The target is a response regulator from Dyella.

Target sequence: MKTVLLVDDNRDVLEVTAFMLEDAGYEVVAAHSSEQALQVASVRPDIGVVVTDLNLKQGMSGIEMGKAMHDEGLKCPMIVMSGDCEPPWEELQSWMRYLPKPFDRKTLLAAITEHA

Starting nanobody, numbered sequentially along the chain: DVQLVESGGGLVQAGGSLRLSCAASGFTFSKYPLYWGRQAPGKGREWVSGITPDGGIAAYASSVKGRFTISRDNAKNTLYLQMNNLKPEDTALYYCAKDSDNNGKRVYSLEELYWGQGTQVTVSS

Predicted complex (target, then binder):
Amino acid sequence: MKTVLLVDDNRDVLEVTAFMLEDAGYEVVAAHSSEQALQVASVRPDIGVVVTDLNLKQGMSGIEMGKAMHDEGLKCPMIVMSGDCEPPWEELQSWMRYLPKPFDRKTLLAAITEHA
Amino acid sequence: DVQLVESGGGLVQAGGSLRLSCAASGFTFSKYPLYWGRQAPGKGREWVSGITPDGGIAAYASSVKGRFTISRDNAKNTLYLQMNNLKPEDTALYYCAKDSDNNGKRVYSLEELYWGQGTQVTVSS
């Protein structure tokens, strides 16, 4: 079973998304900011995938956060969620995949499973 | 040489408590995050809990949250796991672990951590 690090500054979205993943059998670690995500990741060597909002409002963007995690050794796949009309395609790294909002449970789980 | 020596395991009835210790040597204890993991019979090793170098942030697997408490004493180079309200499902070999120092970078792989030898915890119904 893979552990998902889920990052989103919107608490309602965080709760709903965590429930979808937990219902599918994932262990979910939730964080509401890039700073909290980096702190939590520092004690979770079992993280197998990161699911993050692109726009985290405070601190790093989801992409910047993912690059920082990767530079620190977290080499797992990442899913970047965004509702933006023009996602920053050129900033996405080879281990990152884009997931447009809104998404349903099936689409979210498919994105994670393809990286598992 | 890095050494992690676990102790405090044993046989306990369901609902009971145990406190595990992990004595560490061979590295600068206060510089590394530390972890507890466990392996139940016939299952793979799983992460149970982790704690930052200064002890300021602790995290738990959902199966043990609210029942287990990780702590560390950097003056004594010792990691602890207080286990309360134990269940038969908690029966396992319990290990402490240290993240490796790969050029100052963390290794995010359970297989590549430095693990101790383990201490057996058996919870009877």
């Amino acid at each position: 079973m893979k552990t998902v690090l889920l990052v989103d500054d919107n608490r309602d979205v965080l709760e709903v998304t965590a429930f979808m993943l937990e219902d599918a059998g994932y262990e979910v670690v939730a964080a509401h900011s890039s700073e909290q995500a980096l702190q939590v990741a520092s004690v979770r060597p079992d993280i197998g995938v990161v699911v993050t909002d692109l726009n985290l409002k405070q601190g790093m963007s989801g992409i910047e956060m993912g690059k920082a995690m990767h530079d620190e050794g977290l080499k797992c796949p990442m899913i970047v969620m965004s509702g933006d009309c023009e996602p920053p395609w050129e900033e996405l790294q080879s281990w990152m995949r884009y997931l447009p909002k809104p998404f349903d449970r099936k689409t979210l789980l498919a994105a994670i499973t393809e990286h598992a | 040489d890095v050494q992690l020596v676990e102790s405090g395991g044993g046989l306990v009835q369901a609902g009971g408590s145990l406190r595990l210790s992990c004595a560490a040597s061979g590295f600068t204890f206060s510089k590394y995050p530390l972890y507890w993991g466990r392996q139940a019979p016939g299952k793979g090793r799983e992460w149970v809990s982790g704690i930052t170098p200064d002890g300021g942030i602790a995290a738990y697997a959902s199966s043990v949250k609210g029942r287990f408490t990780i702590s560390r004493d950097n003056a004594k180079n010792t990691l602890y796991l207080q286990m309360n309200n134990l269940k038969p499902e908690d029966t396992a070999l319990y290990y402490c672990a240290k993240d490796s120092d790969n050029n100052g970078k963390r290794v995010y792989s359970l297989e590549e951590l430095y693990w101790g030898q383990g201490t057996q915890v058996t919870v009877s119904s």

All structures and outcomes here are computed predictions, untested by experiment.

Q: What does Y35→L + Y108→S do to the starting nanobody?

A: It is predicted to impair binding. In the starting design, Y35 in CDR1 rests against target V43 and P45. Y108 in CDR3 hydrogen-bonds to the backbone of target A41 and lies against A41, G73 and L74. Losing both rings probably removes useful surface, but the variant cannot be placed reliably on the target, so its contacts are unknown. The start remains the working design.

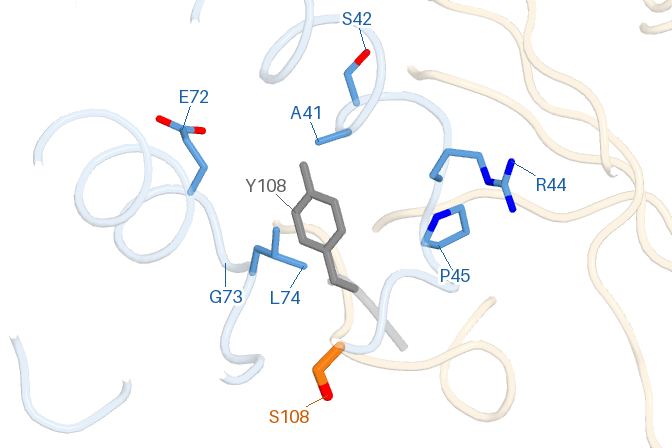
Y108→S is overlaid on the earlier pose near target A41, G73 and L74, with the old side chain gray, the new one orange and target residues blue. Each close-up shows one of several predicted models, with close polar atoms joined by dashes; the description keeps to bonds found in a majority of the models.

Q: How does G50→E + S109→E fare?

A: This variant is predicted to bind worse and is dropped. G50 in CDR2 only grazes target V43, as S109 in CDR3 does target P45. Long, charged glutamates may fit poorly beside these nonpolar residues, though there is no dependable pose to confirm it.

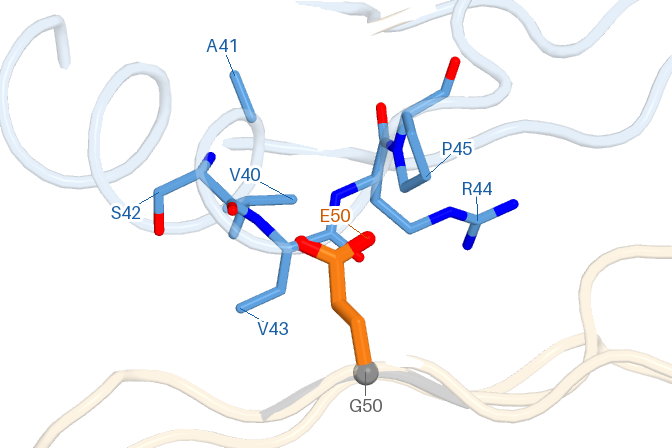
G50→E is overlaid on the earlier pose near target S42, V43 and R44.

Q: What follows from K31→R + R106→P + Y108→F + S109→G?

A: Predicted binding is about the same, so the working design stays. In CDR3, P106 gives up arginine's hydrogen bonds to the backbone of target A41, S42 and E72, and sits against S42 and L74. F108 loses the hydroxyl's bond but nestles among target A41, I47, L74, K75 and C76. G109 gains a backbone hydrogen bond with target P45, and binder A59 meets target R44. Position 31 in CDR1 has no lasting contact either way. The gains and losses may cancel.

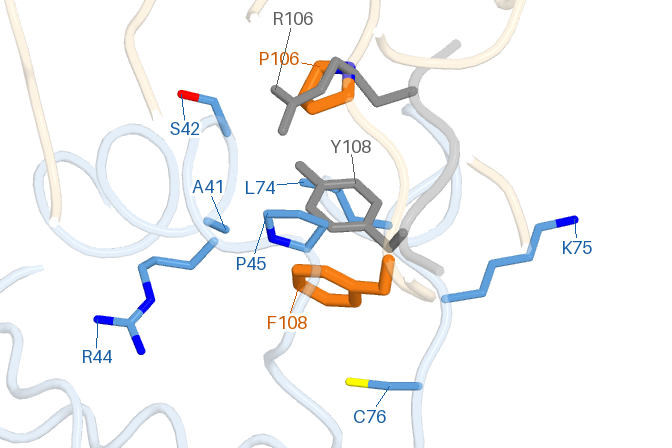
Y108→F and R106→P are shown with target A41, S42, L74 and C76.

Q: What about Y108→F alone?

A: The predicted effect is negative, and the variant is set aside. Phenylalanine lacks the hydroxyl that bonds to the backbone of target A41, and no trustworthy pose emerges. Since the previous variant tolerates F108, the ring may need the accompanying loop edits to find compensating contacts.

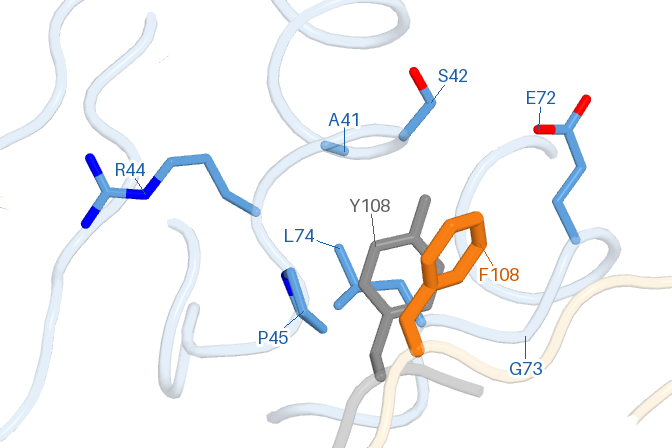
Y108→F is shown with target A41, G73 and L74.

Q: How does T52→S + R106→P + Y108→F + S109→G compare with the working design?

A: It is a better predicted binder and becomes the working design. P106, F108 and G109 make the same contacts as when combined with K31→R. In CDR2, the smaller S52 eases away from target V43 while binder I57 reaches it. Binder A59 again meets target R44, and the backbone of binder Y60 now hydrogen-bonds to that arginine. Removing threonine's methyl group may let CDR2 settle closer, although the two related variants also differ at position 31.

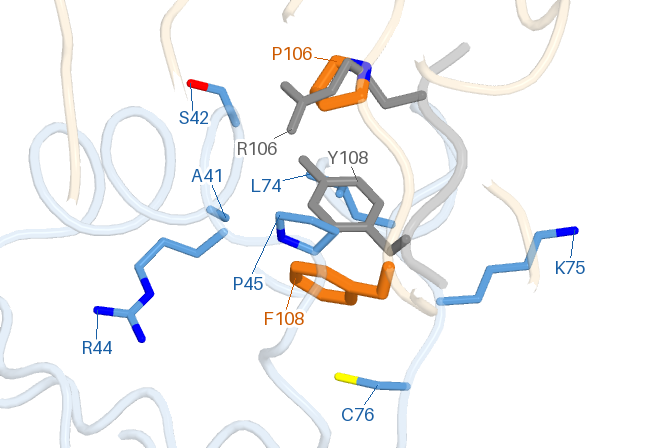
Y108→F and R106→P appear beside target S42, L74, K75 and C76.

Q: What is the effect of I57→L?

A: It is predicted to improve binding and joins the working design. Both side chains touch Q39 and V43 on a target helix. Leucine branches farther from the backbone and may fit that surface more comfortably. The contacts do not explain the gain, however: binder Y60 loses its bond to target R44, and binder K105 draws back from target E72.

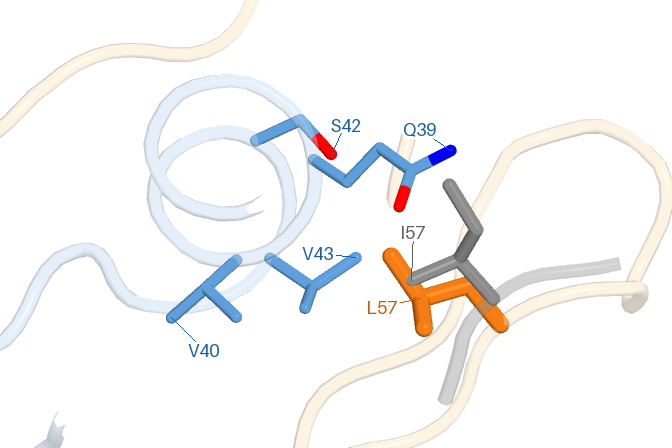
I57→L is shown with target Q39 and V43.

Q: What happens with V107→L?

A: This edit is expected to hurt badly and is not kept. V107 in CDR3 only brushes target P45, G73 and L74. Leucine presses on G73 and forms a backbone hydrogen bond with it, but S62 in the binder's framework loses its hydrogen bonds to target E27. The larger side chain may shift the whole nanobody, gaining a local contact at the cost of a distant one.

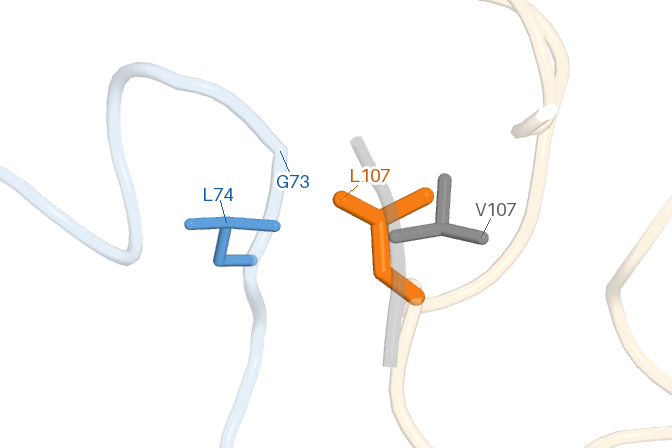
V107→L is shown with target G73 and L74.

Q: How does D99→N + S100→K turn out?

A: The pair is predicted to improve binding, and both edits enter the working design. Neither CDR3 position keeps a consistent contact with the target before or after, so contacts offer no explanation. Removing a negative charge and adding a positive one might suit this acidic target or alter the loop's shape. Neither edit can be credited separately.

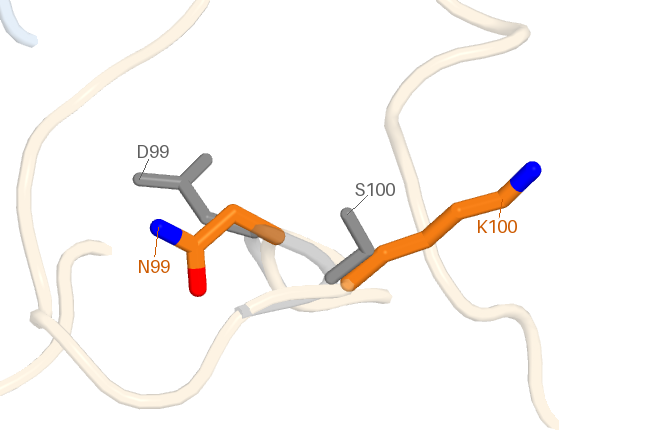
D99→N and S100→K are shown, with no target residue near enough to draw.

Q: What does V107→L do with N99 and K100 in place?

A: The variant is predicted to bind far worse, so V107 stays. Leucine again leans on target G73, and the bonds between binder S62 and target E27 again disappear. Binder P106 also leaves target S42. New contacts from binder Y35 and F108 to target S42, and from binder A59 to target V43, apparently do not compensate.

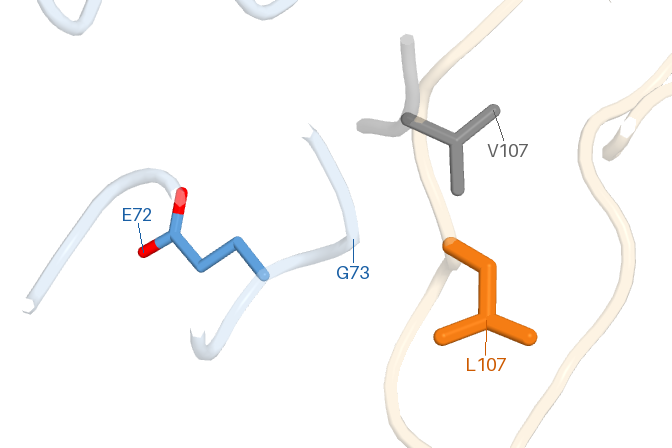
V107→L appears near target E72 and G73, with the old binder overlaid on the new pose.

Q: What comes of Y35→F + K105→P + P106→E + L110→V?

A: The predicted effect is strongly negative, and none of the edits is kept. F35 preserves the contacts with target V43 and P45, while position 105 swaps a faint touch on target E72 for one on K75. E106 loses proline's fit against target S42 and L74, and the shorter V110 no longer rests on P45. Binder G109 loses its bond to P45, F108 loses target I47, and S62 keeps only part of its bonding to target E27. A loosened CDR3 is a plausible cause, but no single edit is isolated.

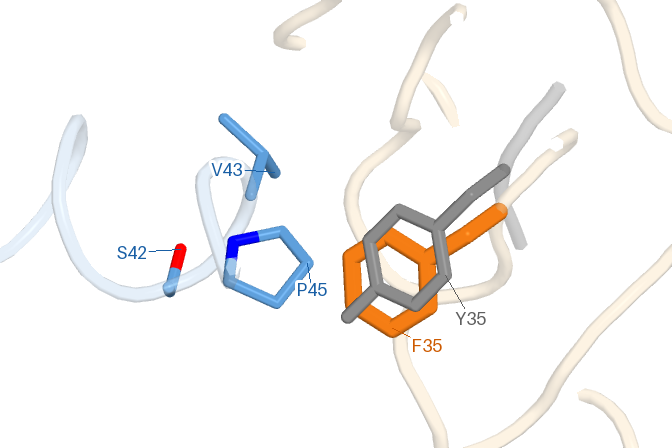
Y35→F is shown with target S42, V43 and P45.

Q: How does the design respond to A59→G + F108→M + G109→Y + L110→V?

A: The result is a much poorer predicted binder, and the working design stands. Each edit alters an interface residue: A59 touches target R44, F108 fills the patch around target I47 and L74, and G109 and L110 engage target P45. The variant's placement is too uncertain to assign contacts. Lost packing and crowding by tyrosine where glycine sat are both possible.

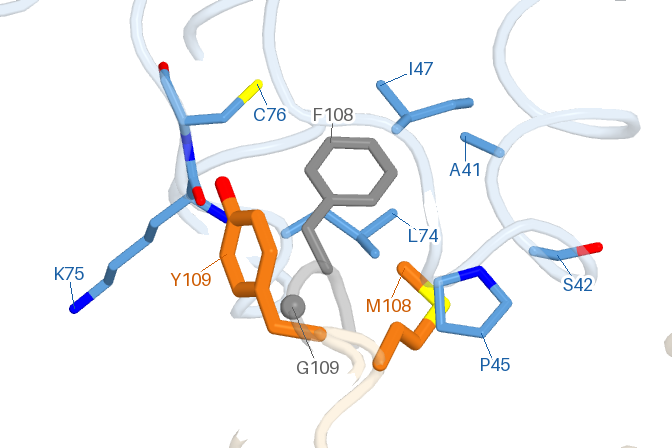
F108→M and G109→Y are overlaid on the earlier pose near target P45, I47 and L74.

Q: What about K105→Y + F108→Y?

A: The pair is predicted to impair binding severely and is discarded. Y105 finds no lasting partner. Y108 keeps target L74 but leaves A41, I47, K75 and C76 for S42, E72 and G73, and binder S62 loses its bonds to target E27. The spot that F108 occupies may have no room or partner for a hydroxyl, though K105→Y could also contribute.

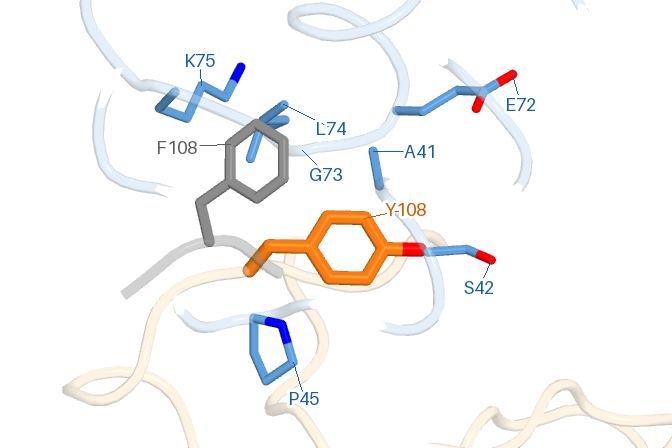
F108→Y is shown with target S42, E72, G73 and L74.

Q: Where does L57→I + V107→L + F108→Y + L110→M lead?

A: It is predicted to bind much worse and is not carried forward. I57 keeps target Q39 but loses V43. L107 skims target E72, and Y108 moves from the I47 and L74 patch to S42 and E72. M110 adds a backbone bond to target P45 and contact with D46, but binder P106 loses both S42 and L74. The added hydrogen bonds seem a poor exchange for the lost nonpolar packing.

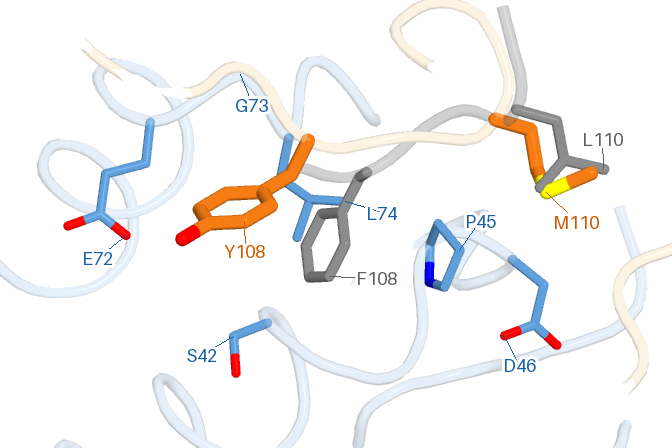
F108→Y and L110→M appear near target S42, P45, D46 and E72, with the old binder overlaid on the new pose.

Q: What does F108→P do?

A: It is expected to hurt greatly, so F108 stays. Proline reaches only target G73 and L74, giving up A41, I47, K75 and C76. Binder P106 also loses its hold on target S42 and L74. This single edit suggests that the phenyl ring helps seat the surrounding loop, although proline's backbone constraint may matter too.

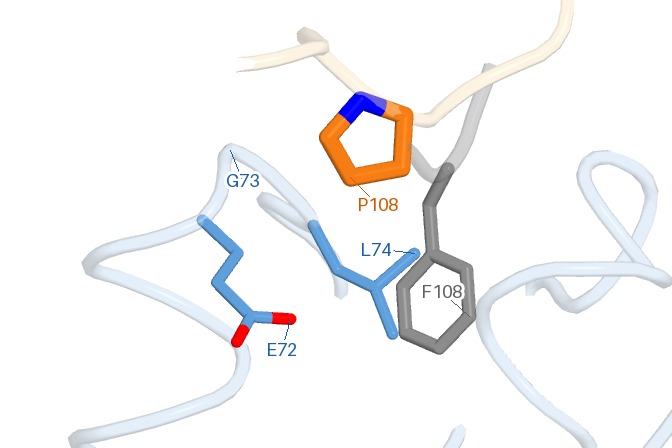
F108→P appears near target E72, G73 and L74, with the old binder overlaid on the new pose.

Q: How does Y35→H + G50→A + L57→N + P106→S fare?

A: It is a far poorer predicted binder and is dropped. In the working design, Y35, G50 and L57 all lie near target V43, while P106 covers target S42 and L74. More polar side chains at 35, 57 and 106 may match that surface badly, and alanine may crowd position 50. Without a reliable pose, these remain guesses.

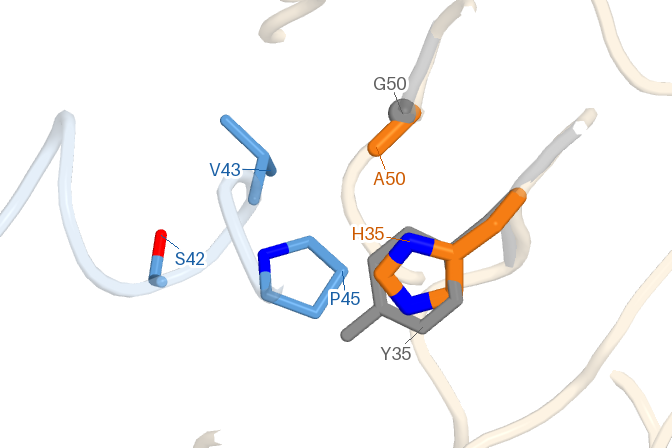
Y35→H and G50→A are overlaid on the earlier pose near target S42, V43 and P45.

Q: What is the effect of P33→A + I51→L + A59→S + F108→V?

A: The predicted effect is negative, leaving the working design unchanged. Positions 33 and 51 stay at the fringe of target S42 and V43, respectively. S59 adds a hydrogen bond to target R44, and binder L110 gains target D46. V108 holds target L74 and C76 but falls short of A41, I47 and K75, suggesting that this position needs size as well as nonpolar character.

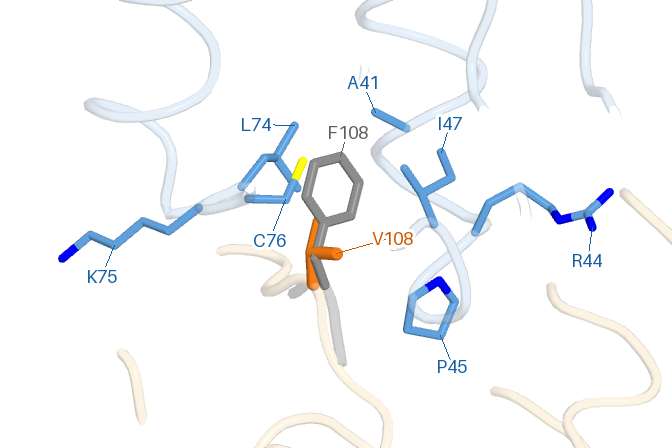
F108→V is shown with target A41, I47, L74 and C76.

Q: What happens with A58→I + V107→L?

A: The pair is predicted to impair binding sharply and is not adopted. Position 58 in CDR2 has no stable target contact as either residue. L107 now rests on target E72, and binder F108 forms a backbone bond there. Binder P106 loses target S42, and binder S62 loses its bonds to target E27. The resemblance to V107→L alone points to leucine as the likely cause.

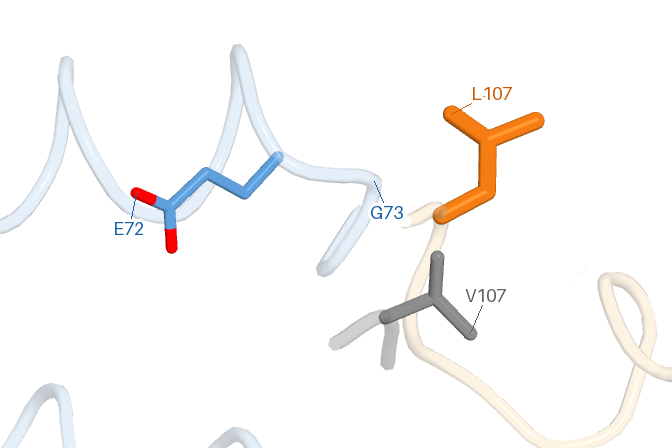
V107→L appears near target E72 and G73, with the old binder superimposed on the new pose.

The best design overall carries T52→S + I57→L + D99→N + S100→K + R106→P + Y108→F + S109→G. It is predicted to bind far better than the start, with moderate confidence in the modelled interface.

Final sequence: DVQLVESGGGLVQAGGSLRLSCAASGFTFSKYPLYWGRQAPGKGREWVSGISPDGGLAAYASSVKGRFTISRDNAKNTLYLQMNNLKPEDTALYYCAKNKDNNGKPVFGLEELYWGQGTQVTVSS

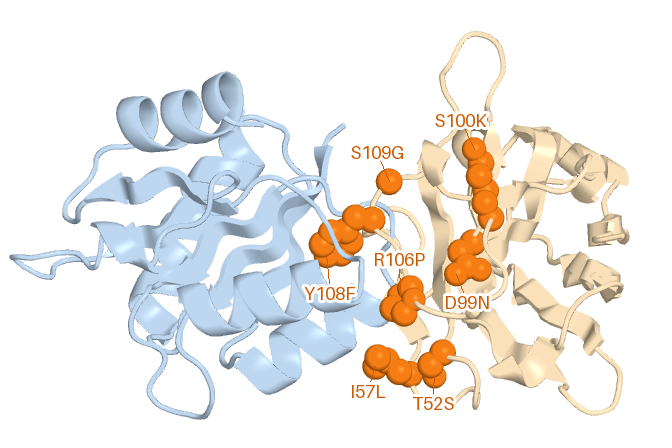
The whole final complex has the target in pale blue, the binder in pale orange and the side chains that differ from the start as orange spheres.

Against this target, the predictions favor a largely nonpolar interface supported by well-placed hydrogen bonds. In CDR3, they favor phenylalanine at 108 against target A41, I47, L74, K75 and C76, provided it comes with loop edits such as proline at 106 and glycine at 109. Binder Y35, W47, L110 and L113 supply aromatic and aliphatic surface around target P45. Leucine at 57 covers target Q39 and V43, the small A59 meets target R44, and S62 hydrogen-bonds to target E27. Serine at 52 and the N99 and K100 pair are favored in the combinations tried, despite little direct contact.

The predictions argue against leucine at 107 and against replacing F108 once the loop is remodelled. Combinations that put charged or more polar side chains around target V43 and P45 are also disfavored. A new local contact deserves caution when it comes with P106 slipping off the target or S62 parting from target E27.